A tryptophan on a strand near the C terminus was the most distinctive residue of this binding site, the only aromatic side chain on a surface rich in arginines and small residues. The target was a DUF11 domain-containing protein from Actinomycetes, and the binder was a nanobody.

Target sequence: MRWMRGLAVWAAVLAAGAAAAPARAAGTAGEATEADLSYHGSAVMRGGRVDIGLTPSNHGPADVSDSTVRLRWSVPLAAGAQRLPAGCARTGRQEVVCRTGALAADGPGERIALRVWLRGRPTEVTMAVDTLWGGGAVDRNRSNDRQQVLVLDTGDAYFF

Starting nanobody: EVQLVESGGGLVQPGGSLRLSCAASGFNFSNAILSWVRQAPGKGLEWVATIGLNSNDKDYVDSVKGRFTISRDNAKKSLYLQMNSLRAEDTAVYYCAKFDVGPGAKFSRGQGTLVTVSS

Predicted starting complex, target first:
Amino acid sequence: MRWMRGLAVWAAVLAAGAAAAPARAAGTAGEATEADLSYHGSAVMRGGRVDIGLTPSNHGPADVSDSTVRLRWSVPLAAGAQRLPAGCARTGRQEVVCRTGALAADGPGERIALRVWLRGRPTEVTMAVDTLWGGGAVDRNRSNDRQQVLVLDTGDAYFF
Amino acid sequence: EVQLVESGGGLVQPGGSLRLSCAASGFNFSNAILSWVRQAPGKGLEWVATIGLNSNDKDYVDSVKGRFTISRDNAKKSLYLQMNSLRAEDTAVYYCAKFDVGPGAKFSRGQGTLVTVSS
Repeated sequence: MRWMRGLAVWAAVLAAGAAAAPARAAGTAGEATEADLSYHGSAVMRGGRVDIGLTPSNHGPADVSDSTVRLRWSVPLAAGAQRLPAGCARTGRQEVVCRTGALAADGPGERIALRVWLRGRPTEVTMAVDTLWGGGAVDRNRSNDRQQVLVLDTGDAYFF
Repeated sequence: EVQLVESGGGLVQPGGSLRLSCAASGFNFSNAILSWVRQAPGKGLEWVATIGLNSNDKDYVDSVKGRFTISRDNAKKSLYLQMNSLRAEDTAVYYCAKFDVGPGAKFSRGQGTLVTVSS
């Protein structure tokens, strides 16, 4: 009920339109602005090791100062220590999350490179990539920021 | 400003129990994914358990499943790890860690609490 009143105040501020703010996003009354995140890159697997390069992108219209991408595998990660980069952390048996850093509107962010070790030596694994947190931007897209790739134990790159 | 303070570590015999606590401040606790990680002497950092924003979203490393229980109390801004049936290989410094999904969020962990399982 109270959040609906905040929404009405948001609309009234937009109608007042006196400020020439670059309010490309719907964020006129302190509301979260809209962003359109996507993830592309490649994965290479050999002997249970998966090397991933991932470039997040933001198609705008709002900048995002940081966000959280989630990577999941169809096979659990090995039980021992993983050597993840500083912006990444293991959050489950088959899950890692990473901070993307700043994602300027209409541009790519910094590439995230990470290595994980899977349990065993599977001949194939499916990797899924999606947004865990979009940086506070309101995004009701229909799962457009979701990627999935089948990676075979070949040492070749598989793109997503 | 972010603080995570672990407590409850100590010396315990194999088969014993300990309950670790983590007192948190300086961030939106209820909007954070919370984890326990550990580091055995001379080893790398190992993930132990995670609890999500949804209290049913719990996951554990296989070696502790059925013995360890992660829980959270958002009102007290506290994370817990109940450790039962302790084994020598559970000897480690245990760290409380957070990965919050709010503005200005970062991966953070505390100073750790030592658990020694020894006869």

Every structure and outcome here reflects a computational prediction, not a laboratory measurement. Numbering runs sequentially along each chain and follows no antibody scheme. Each variant was made from the best design so far, the incumbent, and compared with it.

## Variant 1: D59G/D100E

In the binder's CDR2, D59 rested against target G92 and R93 and hydrogen-bonded to the R93 backbone. D100, in CDR3, had no steady contact. The D59G/D100E binder was predicted to be far looser than the starting design, which remained the incumbent.

No reliable pose emerged. Glycine cannot supply aspartate's side-chain interactions, a plausible cause, although the two substitutions were not separated.

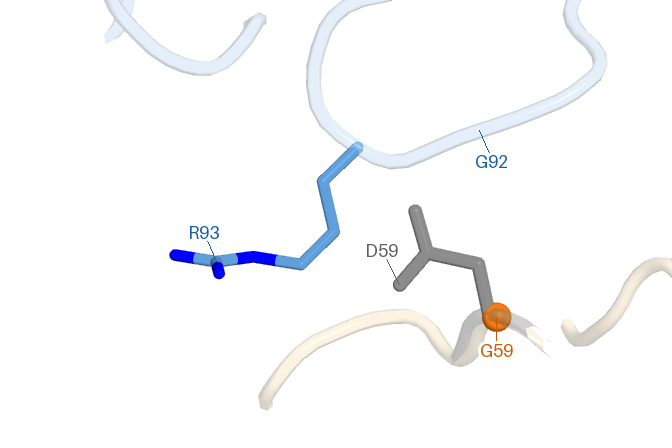
D59G laid onto the earlier pose, with the old side chain gray, the new residue orange, and target G92 and R93 blue. The close-ups each come from a single predicted structure, whose polar contacts are dashed; the text follows the consensus of the predictions, so the two can differ.

## Variant 2: G52K/P103G

Binder G52, in CDR2, made no lasting contact, while P103, in CDR3, lay against the target's tryptophan, W133. With G52K/P103G installed, the nanobody was predicted to be a superior binder, and it became the incumbent.

The pose shifted. K52 formed a salt bridge with target E95, despite sitting near the like charge of target R70. G103 only grazed W133, and binder I33 settled against target T91. The new charge pair or a more flexible loop may have helped, but neither could be credited alone.

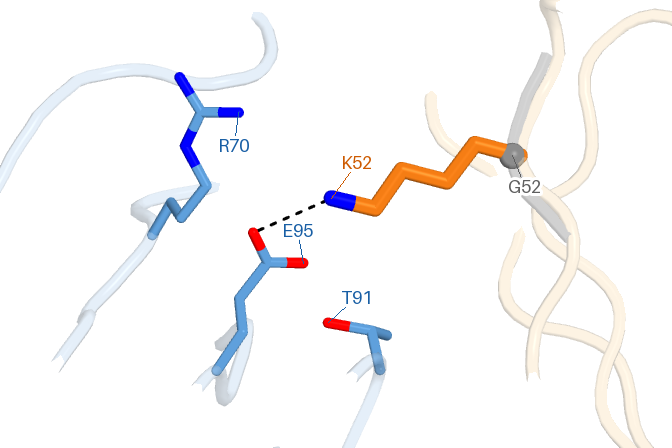
G52K near target R70, T91 and E95, with the old binder laid onto the new pose.

## Variant 3: D59H

D59H put an imidazole ring in place of the binder aspartate that met target G92 and R93. The complex was expected to form far less readily, and the substitution was dropped.

The binder could not be placed with confidence. A compact carboxylate is well suited to accepting a backbone hydrogen bond beside an arginine, and histidine probably matched neither its shape nor its charge.

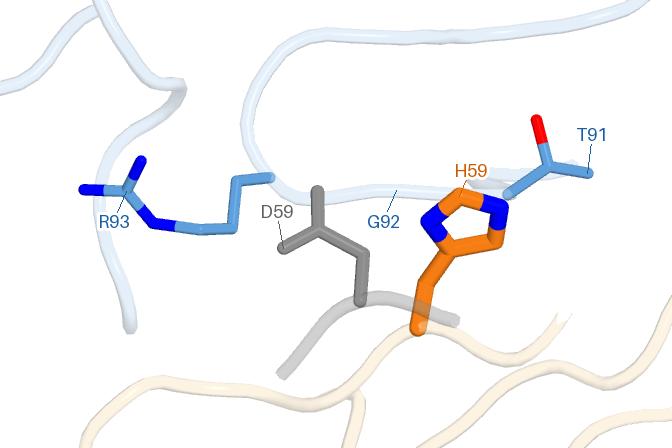
D59H beside target T91, G92 and R93.

## Variant 4: G102Y

G102Y added an aromatic ring at a CDR3 position that had only brushed target W133. The binder was modelled as tighter than the incumbent and replaced it, carrying G52K/G102Y/P103G forward.

Y102 packed against W133, while binder V101 moved from W133 to target L132. The gain likely came from pairing two broad rings and covering more of this hydrophobic patch.

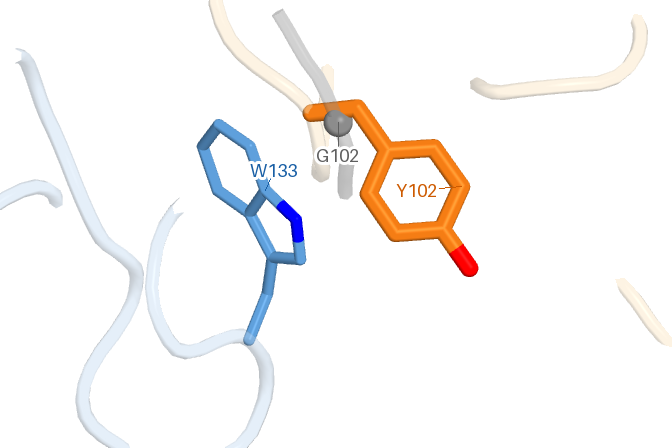
G102Y beside target W133.

## Variant 5: N54D/A105L

Binder N54, in CDR2, had no stable partner, and A105, in CDR3, lightly touched target R99. With N54D/A105L installed, the nanobody was predicted to be an inferior binder, so the incumbent stayed.

Neither new side chain gained a contact. Elsewhere, binder F99 lost target R99 and binder V101 lost target L132, suggesting that CDR3 had been disturbed.

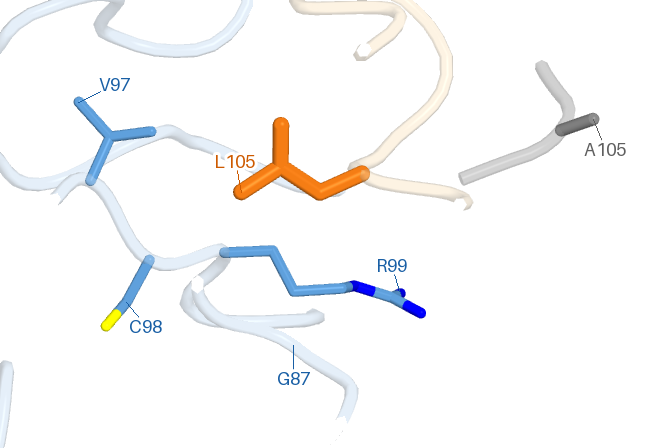
A105L near target G87, V97, C98 and R99, with the old binder laid onto the new pose.

## Variant 6: K52D/G103L

Binder K52 paired with target E95 near R70, and the backbone of binder G103 by now hydrogen-bonded to target R99. After K52D/G103L, the complex was expected to form far less readily, and the pair was discarded.

There was no dependable pose to inspect. Aspartate may have repelled E95, leucine may have strained the loop beside R99, or both.

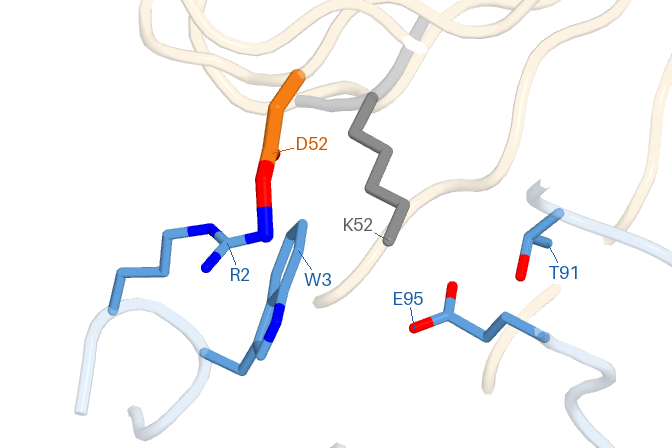
K52D with target R2, W3, T91 and E95.

## Variant 7: F99L

F99L shrank the CDR3 side chain that lay across target T68, A89, V97, C98 and R99. The binder was computed to be looser than the incumbent, and F99 was kept.

Leucine reached only V97. Binder A105 gained packing on R99, but binder I33, V101 and G104 lost their respective contacts with target T91, L132 and R99. The flat phenyl ring apparently spanned these strands in a way that a branched side chain could not.

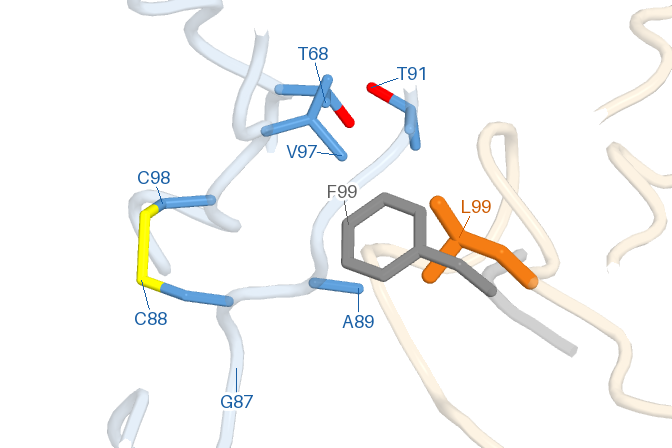
F99L among target T68, A89, V97, C98 and their neighbours.

## Variant 8: G103R

Binder G103 held target R99 through a backbone hydrogen bond. With G103R installed, the nanobody was predicted to be a far inferior binder and was set aside.

R103 found no steady partner, and binder V101 left target L132, although binder W47 gained contact with target T91. A long cationic side chain may have been hard to accommodate near R99, or the loop may have needed a backbone shape that arginine disfavors.

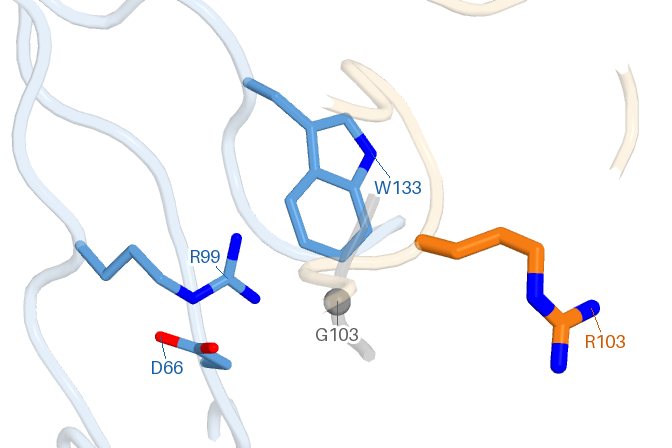
G103R with target D66, R99 and W133.

## Variant 9: F99E

F99E placed a charge where the binder's phenylalanine covered target T68, A89 and V97 through R99. The complex was expected to form far less readily, leaving the incumbent unchanged.

No trustworthy pose resulted. Even with target R99 nearby, glutamate probably sacrificed the ring's packing and would have been costly to strip of water against a largely nonpolar patch.

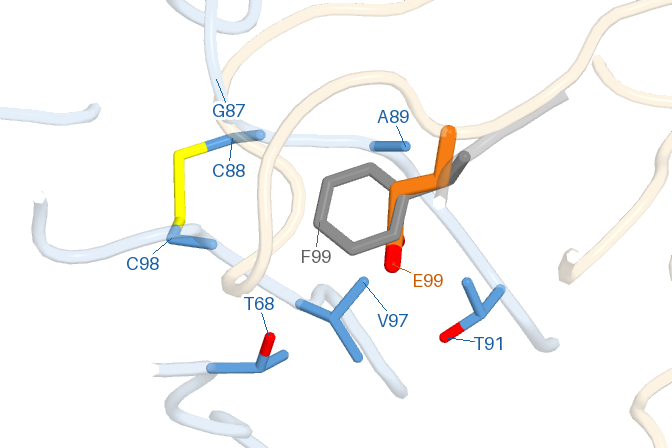
F99E laid onto the earlier pose, near target T68, A89, V97 and C98.

## Variant 10: Y102V

Y102V exchanged the binder ring resting on target W133 for a small, branched side chain. The binder was predicted to be looser than the incumbent, so tyrosine stayed.

V102 still touched W133, and binder V101 joined it, but binder G104 lost its backbone hydrogen bond to target R99. Contact with the tryptophan thus seemed insufficient in itself, and the aromatic ring may also have helped position the loop.

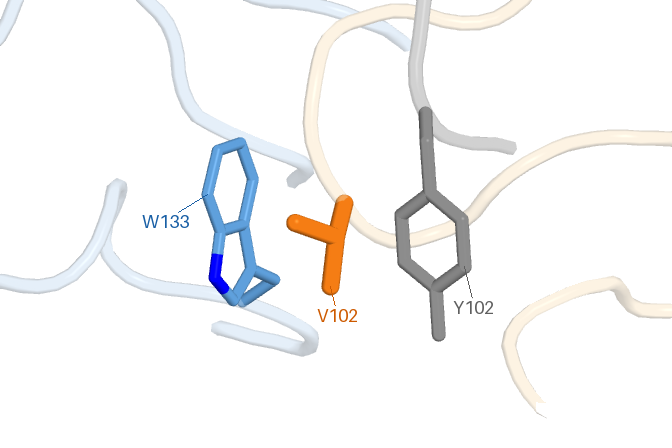
Y102V beside target W133.

## Variant 11: G104D

The backbone of binder G104, in CDR3, hydrogen-bonded to target R99. With G104D installed, the nanobody was modelled as an inferior binder and was not retained.

Despite its complementary charge, D104 scarcely met R99. The pose shifted, binder F99 lost target A89, and binder V101 lost a backbone hydrogen bond to target T68. Glycine's conformational freedom was probably worth more here than a possible salt bridge.

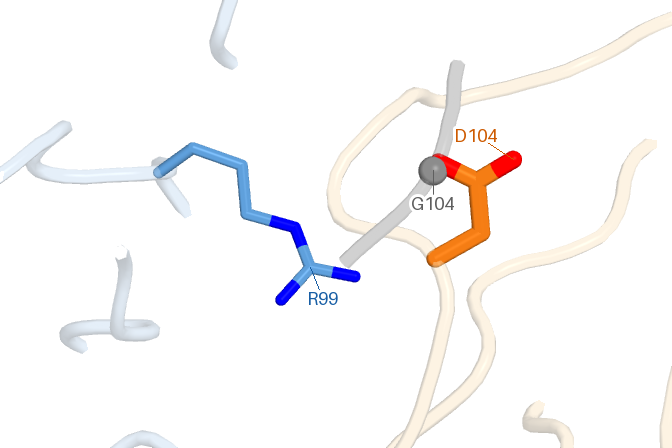
G104D beside target R99.

## Variant 12: N28T/A105L

Binder N28, in CDR1, had no consistent contact, and A105 only skimmed target R99. After N28T/A105L, the complex was expected to form less readily, and neither substitution was kept.

T28 remained unengaged. L105 did pack against R99 this time, but binder V101 lost target L132, so the local gain may have come at the expense of the loop's overall fit.

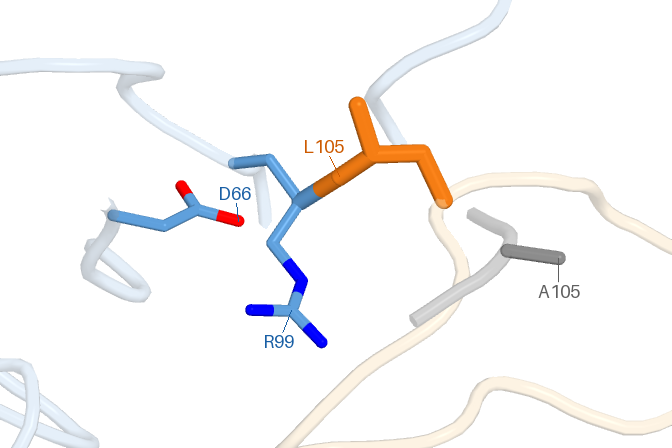
A105L with target D66 and R99.

## Variant 13: N54D/K58I

N54D/K58I changed two CDR2 residues, neither in regular contact with the target. Predicted binding was about on par with the incumbent, which kept its place.

D54 and I58 made no steady contacts either, which probably explained why the change in charge mattered so little.

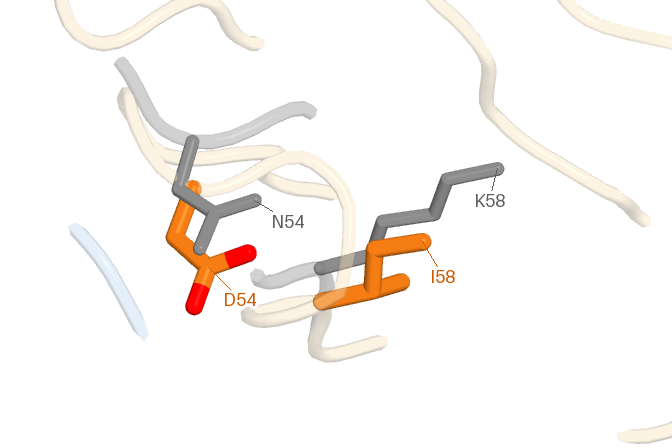
N54D and K58I, with no target residue close enough to be drawn.

## Variant 14: D59F

Binder D59 sat against target G92 and R93, bonded to the latter's backbone. With D59F installed, the nanobody was predicted to be a far inferior binder, and aspartate stayed.

The pose was too uncertain to interpret. A phenyl ring cannot replace that hydrogen bond and may also have crowded the site.

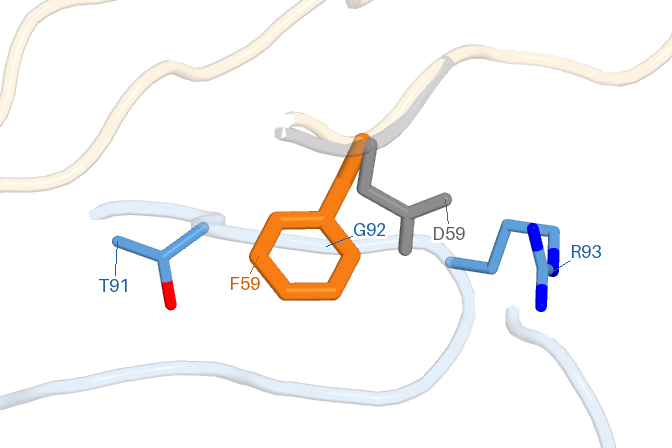
D59F laid onto the earlier pose, beside target T91, G92 and R93.

## Variant 15: K58I/A105L

Binder K58 had no steady partner, while A105 made glancing contact with target R99. After K58I/A105L, the complex was expected to form less readily, and the incumbent stood.

L105 packed against target C98 and R99, and binder W47 against target T91. However, binder F99 lost R99, and the backbone bonds from binder V101 to target T68 and from binder G104 to R99 disappeared. A105L was never tried alone, but every pairing containing it fell behind while N54D/K58I was neutral, making leucine the likely cause.

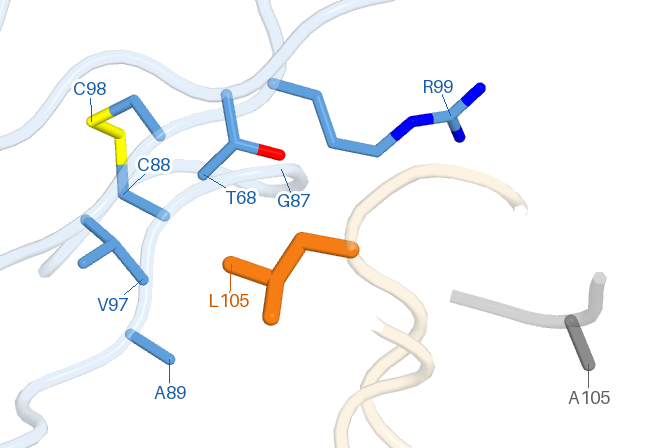
A105L near target T68, V97, C98 and R99, with the old binder laid onto the new pose.

## Variant 16: D59N/A105V

D59N/A105V neutralized the binder aspartate at target G92 and R93 and enlarged the alanine that grazed target R99. The binder was computed to be far looser than the incumbent and was rejected.

N59 kept G92 but lost R93, V105 had no steady contact, and binder V101 lost target L132. Asparagine is close to aspartate in shape, so the result suggested a need for the charge, though A105V may have contributed.

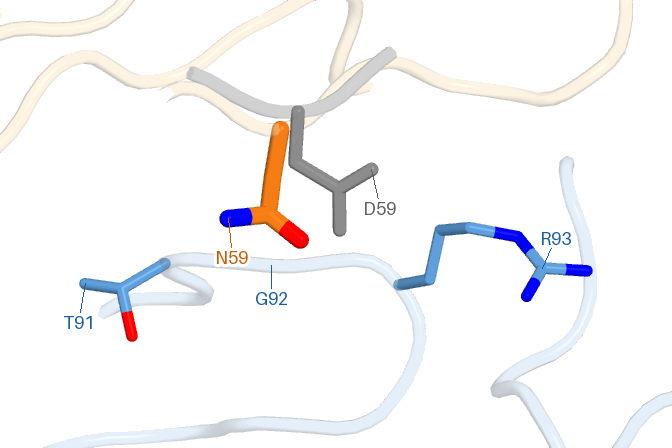
D59N beside target T91, G92 and R93.

## What the predictions favored

The best design was variant 4, carrying G52K/G102Y/P103G. It was predicted to bind far better than the starting nanobody, with moderate confidence in the modelled interface.

Final nanobody: EVQLVESGGGLVQPGGSLRLSCAASGFNFSNAILSWVRQAPGKGLEWVATIKLNSNDKDYVDSVKGRFTISRDNAKKSLYLQMNSLRAEDTAVYYCAKFDVYGGAKFSRGQGTLVTVSS

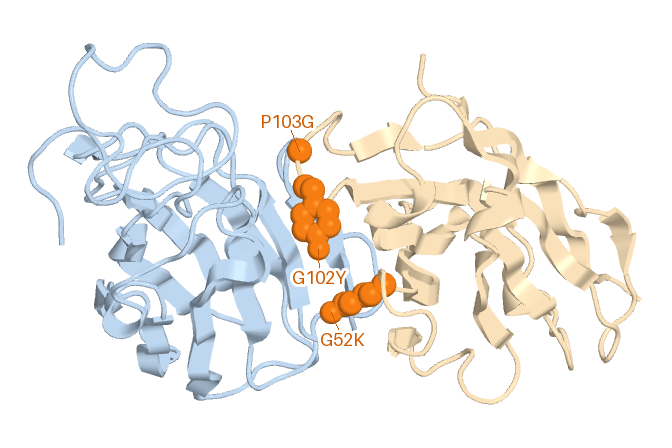
The final complex, with the target pale blue, the binder pale orange, and side chains that differ from the start shown as orange spheres.

The binder's framework supplied part of the interface: L45 hydrogen-bonded to the backbone of target A81, W47 lay on target R90, G92 and R93, and D62 formed a salt bridge with target R119. These positions were never varied, so their preferences remained unknown.

In CDR2, the predictions favored aspartate at 59 against target G92 and R93. They also favored lysine at 52 facing target E95, although that substitution was never isolated. In CDR3, they favored aromatic rings, with F99 across the strands around target V97 and Y102 on target W133. Small residues suited binder positions 103 to 105, where the two glycines presented their backbone to target R99.

The changes to avoid, by these predictions, were replacing D59, trading either ring for a smaller or charged side chain, and adding bulk or charge at 103 to 105, even an acid that looked like a natural partner for the target's arginine.